Lecture notes: sequence changes in a nanobody against a pathogenesis-related protein

The target is pathogenesis-related protein 1 from Brassicales, possibly a single domain of it.

Target sequence, numbered from its first residue: MFHKVAIETLVLLLLINYLTQIDVSSAQYSQYPQSHEYPDSYLRPHNAARAAVKVKPLRWDFGIATVAQDYANHLASGPCSLEHSSGPYGENLAFGSGDMSAAQAVAMWVHEKSYYDFYSNSCHGPACGHYTQVVWRGSARLGCGKAKCNNGASIVVCNYDPAGNYIGARPY

Starting nanobody, numbered sequentially from its first residue: QVQLQESGGGLVQPGGSLRLSCAASGDVDSISMMGWYRQSPGKQRELVATIKASGKTFHVYSVKGRFTISRENAKNAWYLQMNSLKPEDTGVYYCHARLRNNLRSWGQGTQVTVSS

A model of the two together, with the target as the first chain:
Amino acid sequence: MFHKVAIETLVLLLLINYLTQIDVSSAQYSQYPQSHEYPDSYLRPHNAARAAVKVKPLRWDFGIATVAQDYANHLASGPCSLEHSSGPYGENLAFGSGDMSAAQAVAMWVHEKSYYDFYSNSCHGPACGHYTQVVWRGSARLGCGKAKCNNGASIVVCNYDPAGNYIGARPY
Amino acid sequence: QVQLQESGGGLVQPGGSLRLSCAASGDVDSISMMGWYRQSPGKQRELVATIKASGKTFHVYSVKGRFTISRENAKNAWYLQMNSLKPEDTGVYYCHARLRNNLRSWGQGTQVTVSS
Repeated sequence: MFHKVAIETLVLLLLINYLTQIDVSSAQYSQYPQSHEYPDSYLRPHNAARAAVKVKPLRWDFGIATVAQDYANHLASGPCSLEHSSGPYGENLAFGSGDMSAAQAVAMWVHEKSYYDFYSNSCHGPACGHYTQVVWRGSARLGCGKAKCNNGASIVVCNYDPAGNYIGARPY
Repeated sequence: QVQLQESGGGLVQPGGSLRLSCAASGDVDSISMMGWYRQSPGKQRELVATIKASGKTFHVYSVKGRFTISRENAKNAWYLQMNSLKPEDTGVYYCHARLRNNLRSWGQGTQVTVSS
């Protein structure tokens, strides 16, 4: 059925260049549910949180995003757990049941602001380290990726360069 | 809080060996990953090796087979065994802790100089 028909349609001279751009087989084109998020879906909530504390916006870095996406895929193909990578970047991880959006992941991290006391530079809740990395004034570049685990959960990885969250230093 | 102190640096001839130590104090149970970084003059600090709490290690390509990161379970101490040292290994070596609460800590650094 489809190999022979697909070959015949792929040999059509008018569509050769078009095929390399689009991949017209729906089964061949959409092997997985779309988990990709555009850079702005991560950047906008990050930079809103940074603007609220007068810290310069992050810039997207596609190289860092590739690293983050590869690691998200690694976690999703294995234990589907919040294990940090060995890489040199700052790193925020999020795990959510179902299809967690980029905005939802960032909102989870920014929510830790409610536990963070700026004057004492201390945390009055379970954790503040995701929020402090989001707003870390020394970080300049951002790259993120998302993957879906076998159990249907989502993992989001964001990497930051330079890394933040050094003990004894203030995020802003 | 976690405090880190490196020791074991020094001057060594090419082909020689050194063992760096990183002693940790404070909330040591919160350390999820220990690493060694190095900084050559005029360059940015770069990763050398890591060891996770699970014992899983990673070494960058330029030191693989020559350097070994390890830890001593009983002493809250981590080591970097450096063999077959080369002049390009010269730099300040820092131990670096990643904590479970997503915080990071650096040691003060120890100088390694490989020179004839």

Every structure and every outcome described here was computed, not measured, so statements about binding are predictions and not laboratory findings.

The first step joined two mutations, Met33Gly/Leu103Phe. Met33, in CDR1, touched Ser85 and Ser86 of the target, while Leu103, in CDR3, lay against the target's Asn165 and Ile167. The pair ranked far lower than the parent sequence, which was kept. The model gave no reliable placement for the variant, so its new contacts are unknown. Glycine has no side chain with which to replace methionine's contact, which may have contributed.

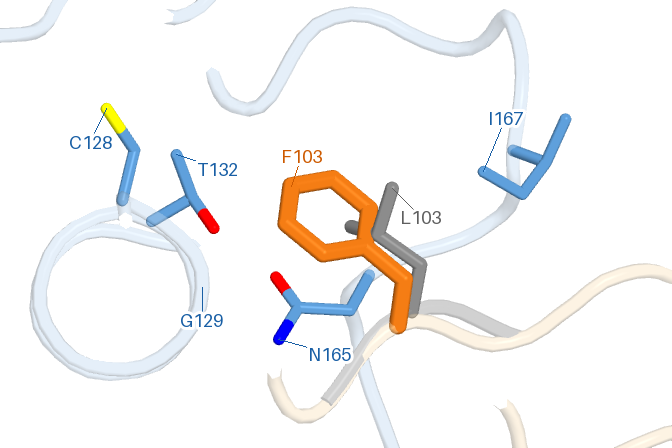
Close-up of Leu103Phe, with the old side chain in gray, the new one in orange and target residues, including Asn165 and Ile167, in blue. Here and below, any dashes link polar atoms that lie close in one sampled model; the text counts only contacts that most of the models share.

The next step was Asn102Tyr/Arg104Gln, both in CDR3. The side chain of Asn102 hydrogen-bonded to the target's His84, Asn92 and the backbone of Gly129, and its backbone bonded to Asn165. The side chain of Arg104 bonded to the backbone of target Tyr89 and lay against Ala163 and Tyr166, while its backbone paired with Asn165 and Ile167. The calculation strongly disfavored the change, and the parent sequence stayed. No trustworthy pose emerged. Glutamine is shorter than arginine and uncharged, so it may have been a poor substitute.

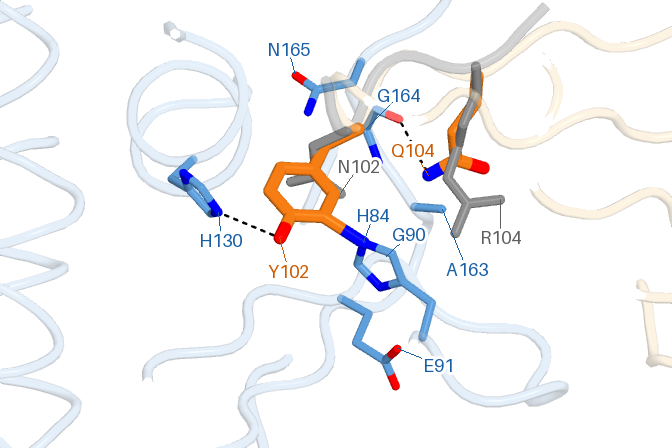
Close-up of Asn102Tyr/Arg104Gln with target residues His84, Glu91, Ala163 and Asn165.

Asn102Ile/Arg104His then altered the same two positions, with the same original contacts at stake. A large predicted loss followed, and the parent sequence was again retained. The new arrangement could not be resolved. Isoleucine's side chain cannot hydrogen-bond, so it probably could not replace the polar contacts of Asn102.

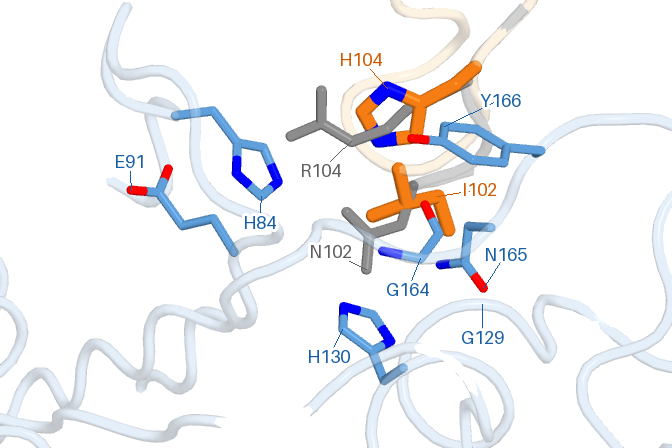
Close-up of Asn102Ile/Arg104His with target residues His84, Gly129, Asn165 and Tyr166.

Met33Gln/Asn102His came next, replacing Met33 and its contacts with target Ser85 and Ser86, together with Asn102 and its polar network around His84, Asn92 and Gly129. This variant ranked far higher and became the new parent sequence. The Gln33 side chain bonded to the backbone of target Ser85. His102 bonded to the target's His84 and His130, touched both of them and Gly129, and kept its backbone bond to Asn165. Arg98 gave up its packing against His84. Histidine combines a ring with polar groups, which plausibly suits this mixed surface, though the two mutations were not tested apart.

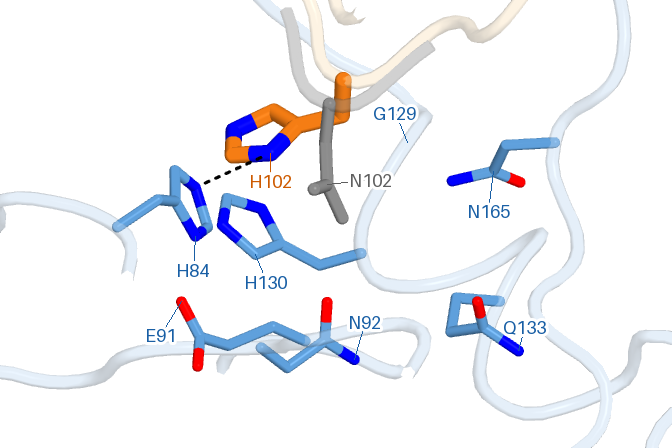
Close-up of Asn102His with target residues His84, Gly129, His130 and Asn165.

Arg98Asn/Arg104Ser changed two CDR3 arginines. In the new parent sequence, the Arg98 side chain bonded to the backbones of target Ser85 and Gly87 and formed a salt bridge with Glu91. Arg104 still held Tyr89, Ala163 and Tyr166, with its backbone on Asn165 and Ile167. The double mutant was heavily disfavored by the calculation and was not carried forward. Its pose was too uncertain to read. Asparagine has no charge with which to keep the salt bridge to Glu91, a likely part of the loss.

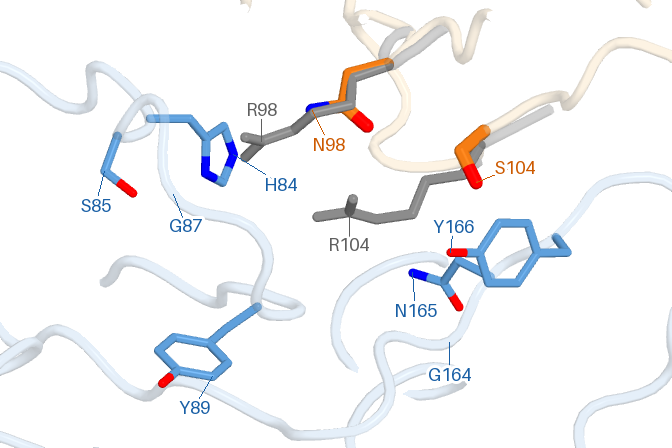
Close-up of Arg98Asn/Arg104Ser, the variant laid onto the earlier design's pose, with target residues Ser85, Gly87, Tyr89 and Tyr166.

Phe58Met/Arg104Gln paired a CDR2 mutation with one in CDR3. Phe58 rested on target Ser86, and Arg104 made the contacts just described. The outcome was a large predicted loss, leaving the parent sequence unchanged. No dependable contacts were available for either new residue. The shorter, uncharged glutamine again offers a possible explanation, but this step alone cannot separate it from Met58.

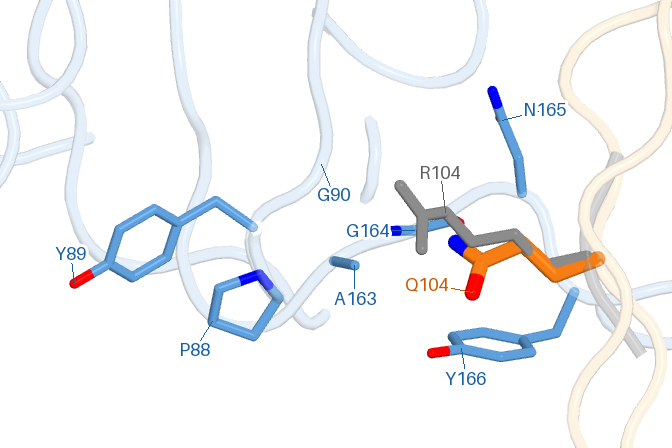
Close-up of Arg104Gln, the variant laid onto the earlier design's pose, with target residues Tyr89, Ala163, Asn165 and Tyr166.

Lys52Thr/Phe58Leu fell entirely within CDR2. Lys52 formed a salt bridge with target Glu83 and its side chain bonded to the backbone of His84; Phe58 touched Ser86. The pair ranked far below the parent sequence, which remained in place. The model could not settle on a binding arrangement. Threonine is uncharged and cannot form a salt bridge with Glu83, which probably mattered.

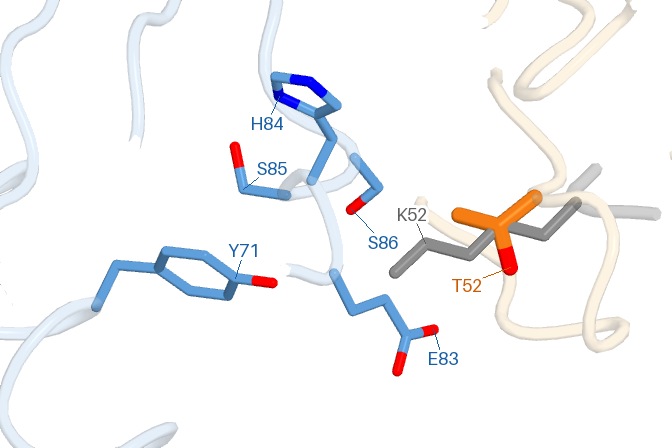
Close-up of Lys52Thr with target residues Glu83, His84, Ser85 and Ser86.

Asn101Leu/Leu103Ser was made in CDR3. Asn101 made only marginal contact with the target's Gly129, whereas Leu103 lay against Asn165 and Ile167. The calculation came out strongly against the variant, and the parent sequence was kept. Its pose was unreliable. Serine is small and polar, so it may have lost the greasy contact with Ile167.

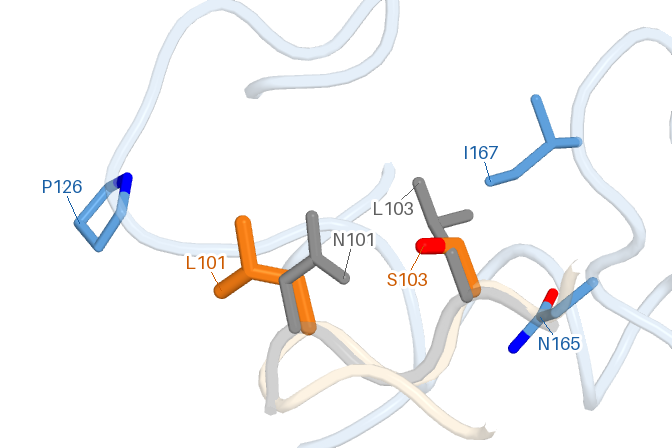
Close-up of Asn101Leu/Leu103Ser, the variant laid onto the earlier design's pose, with target residues Pro126, Asn165 and Ile167.

His102Ser/Ser105Phe also involved CDR3. His102 bonded to and touched target His84 and His130, touched Gly129, and used its backbone to bond to Asn165. Ser105 only grazed Tyr166 and Ile167. Here too the predicted loss was large, and the mutations were dropped. No new contacts could be assigned with confidence. Serine lacks histidine's ring and bulk, so it probably could not cover the same surface.

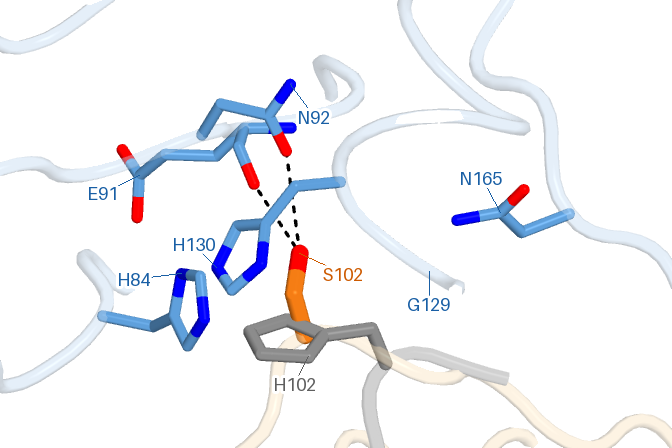
Close-up of His102Ser with target residues His84, Gly129, His130 and Asn165.

Asn101Asp/Arg104Glu put two acidic residues into CDR3. Asn101 had a slight contact with target Gly129, while Arg104 engaged Tyr89, Ala163 and Tyr166 as before. The variant ranked far lower, so the parent sequence stood. The nanobody adopted a different pose, in which neither new residue held a steady contact with the target. Reversing the charge at position 104 may have helped to dislodge it.

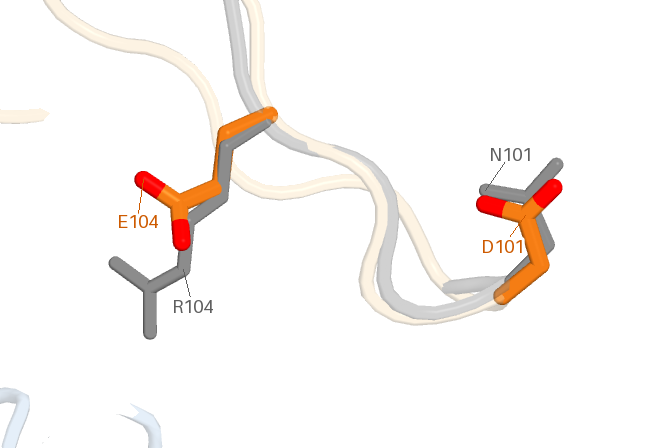
Close-up of Arg104Glu/Asn101Asp, the old binder laid onto the new pose, with no target residue close enough to be drawn.

His96Trp/Arg98Asn was another CDR3 pair. His96 had little contact with target Tyr166, while Arg98 reached the backbones of Ser85 and Gly87 and paired with Glu91. The calculation disfavored the change by a wide margin, and it was not adopted. The pose shifted: Trp96 and Thr50 now touched target Pro88, but Asn98 made no steady contact, and Gln33 and Lys52 lost their listed bonds to the target. The uncharged asparagine could not preserve the salt bridge, a likely contributor.

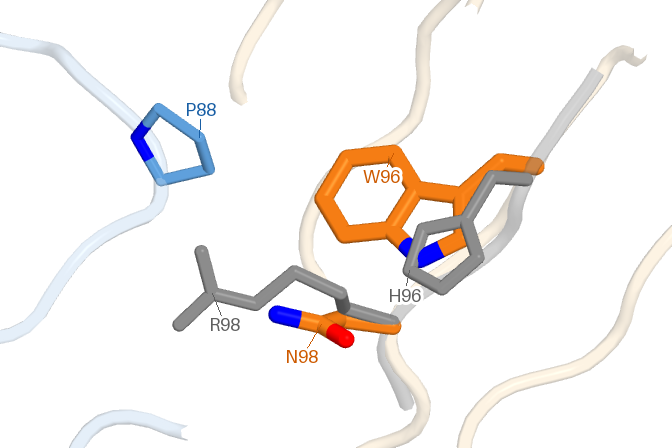
Close-up of Arg98Asn/His96Trp, the old binder laid onto the new pose, with target residue Pro88.

His102Asn/Arg104Ser returned position 102 to its starting residue and shortened position 104. At stake were the contacts of His102 with target His84, Gly129 and His130, and those of Arg104 with Tyr89, Ala163 and Tyr166. It ranked far below the parent sequence, which was retained. The placement was not dependable. Serine is much shorter than arginine and uncharged, so it probably could not span the same contacts.

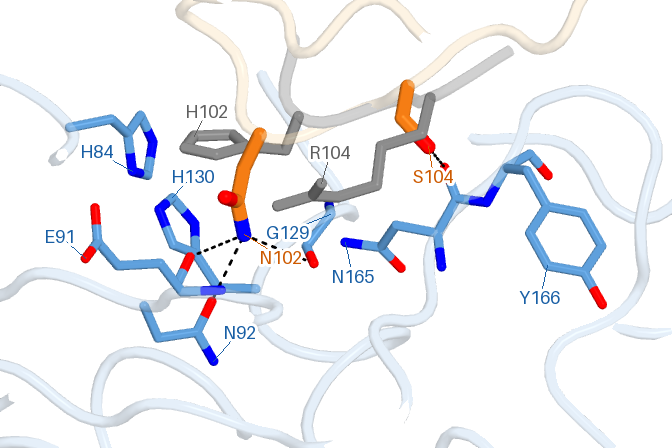
Close-up of His102Asn/Arg104Ser with target residues His84, His130, Asn165 and Tyr166.

Gln33Phe/Arg104His joined CDR1 to CDR3. The Gln33 side chain bonded to the backbone of target Ser85, and Arg104 kept its usual contacts. A large predicted loss resulted, with no change to the parent sequence. The new pose remained unresolved. Histidine is shorter than arginine, which may have left its contacts out of reach.

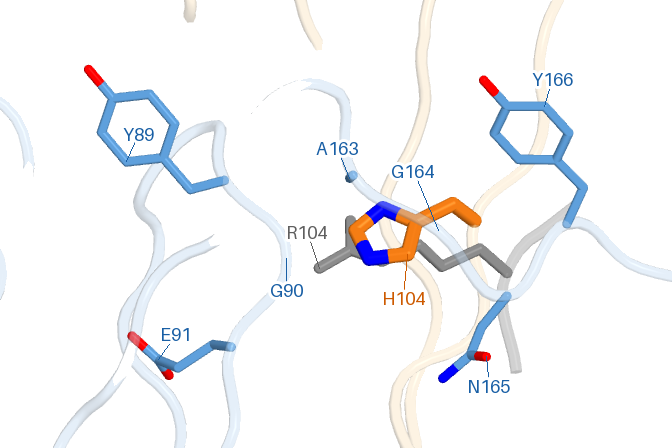
Close-up of Arg104His with target residues Tyr89, Ala163, Asn165 and Tyr166.

Thr50Leu/His102Leu introduced two leucines. Thr50, in CDR2, touched target Ser86; His102 engaged His84, Gly129 and His130. The pair was strongly disfavored by the calculation, and the parent sequence held. No credible new contacts were obtained. Leucine's side chain cannot make the hydrogen bonds that histidine made, a plausible cause.

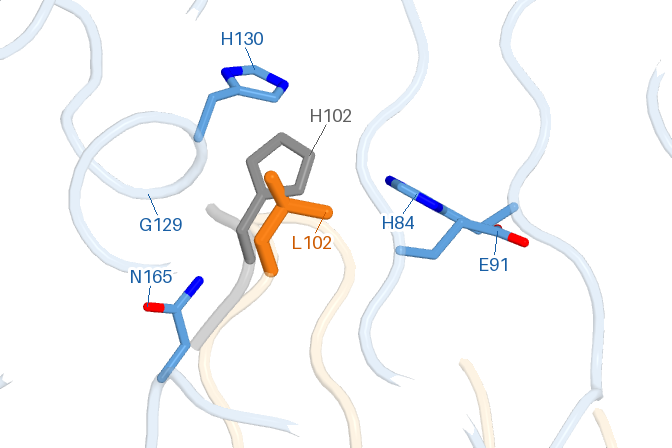
Close-up of His102Leu with target residues His84, Gly129, His130 and Asn165.

Phe58Met/Leu103Phe combined two mutations already seen with other partners. Phe58 rested on target Ser86, and Leu103 on Asn165 and Ile167. This time there was a plain predicted gain, and the variant became the parent sequence. Met58 still touched Ser86, while Phe103 touched Gly129 and Asn165. The larger aromatic side chain may account for the added contact with Gly129, though neither mutation was isolated.

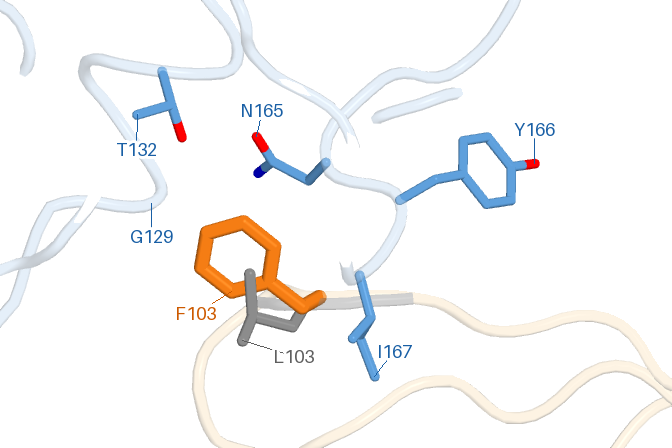
Close-up of Leu103Phe with target residues Gly129, Asn165, Tyr166 and Ile167.

Arg98Gly/Leu99Tyr followed in CDR3. The Arg98 side chain bonded to the backbones of target Ser85 and Gly87, and Leu99 touched Ile167. The variant ranked plainly lower, and the parent sequence was kept. Tyr99 still touched Ile167, Phe103 now reached it too, and Arg104 gained a bond to the backbone of Gly164, but Gly98 made no steady contact. Glycine has no side chain to replace the lost arginine bonds, the likeliest reason.

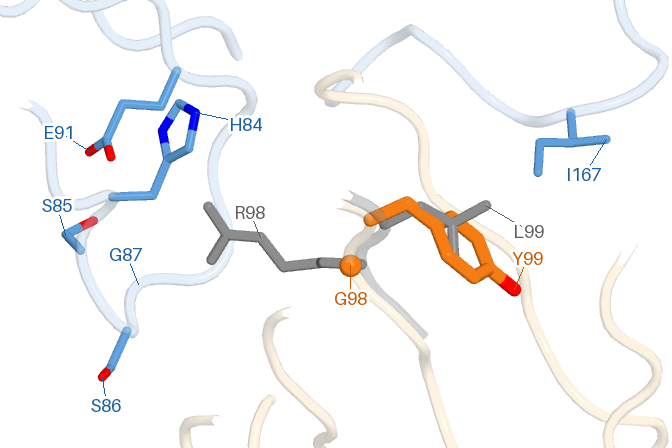
Close-up of Arg98Gly/Leu99Tyr with target residues Ser85, Gly87, Glu91 and Ile167.

The overall best was therefore the parent sequence from the Phe58Met/Leu103Phe step, which also carried Met33Gln and Asn102His. It ranked far higher than the starting nanobody, and its modelled interface was confident.

Final nanobody sequence: QVQLQESGGGLVQPGGSLRLSCAASGDVDSISQMGWYRQSPGKQRELVATIKASGKTMHVYSVKGRFTISRENAKNAWYLQMNSLKPEDTGVYYCHARLRNHFRSWGQGTQVTVSS

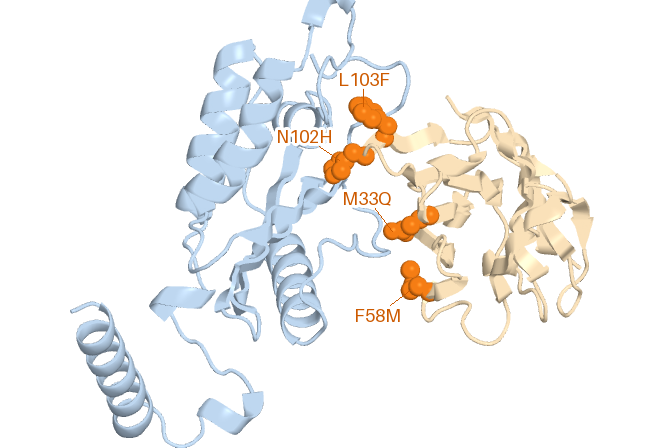
The whole final complex, with the target in pale blue, the binder in pale orange and the side chains that differ from the start as orange spheres.

Taken together, the predictions favored a nanobody whose CDR3 carries much of the interface. Position 104 called most consistently for arginine: glutamine, histidine, serine and glutamate all accompanied large predicted losses, though always beside another mutation. Arginine was also favored at 98, near target Ser85, Gly87 and Glu91; asparagine and glycine fared worse there. Position 102 suited a side chain that is both polar and ring-bearing, with histidine the best found, and small or purely greasy replacements are best avoided. Position 103 accepted leucine or phenylalanine, but phenylalanine's outcome depended on its partners, and serine was disfavored in its one pairing. In CDR2, a positive charge at 52 suited target Glu83, and methionine served at 58 alongside Phe103. In CDR1, glutamine at 33 was favored together with His102, whereas glycine and phenylalanine appeared only in disfavored pairs. Because every step changed two residues, these preferences remain inferences, best checked by single mutations.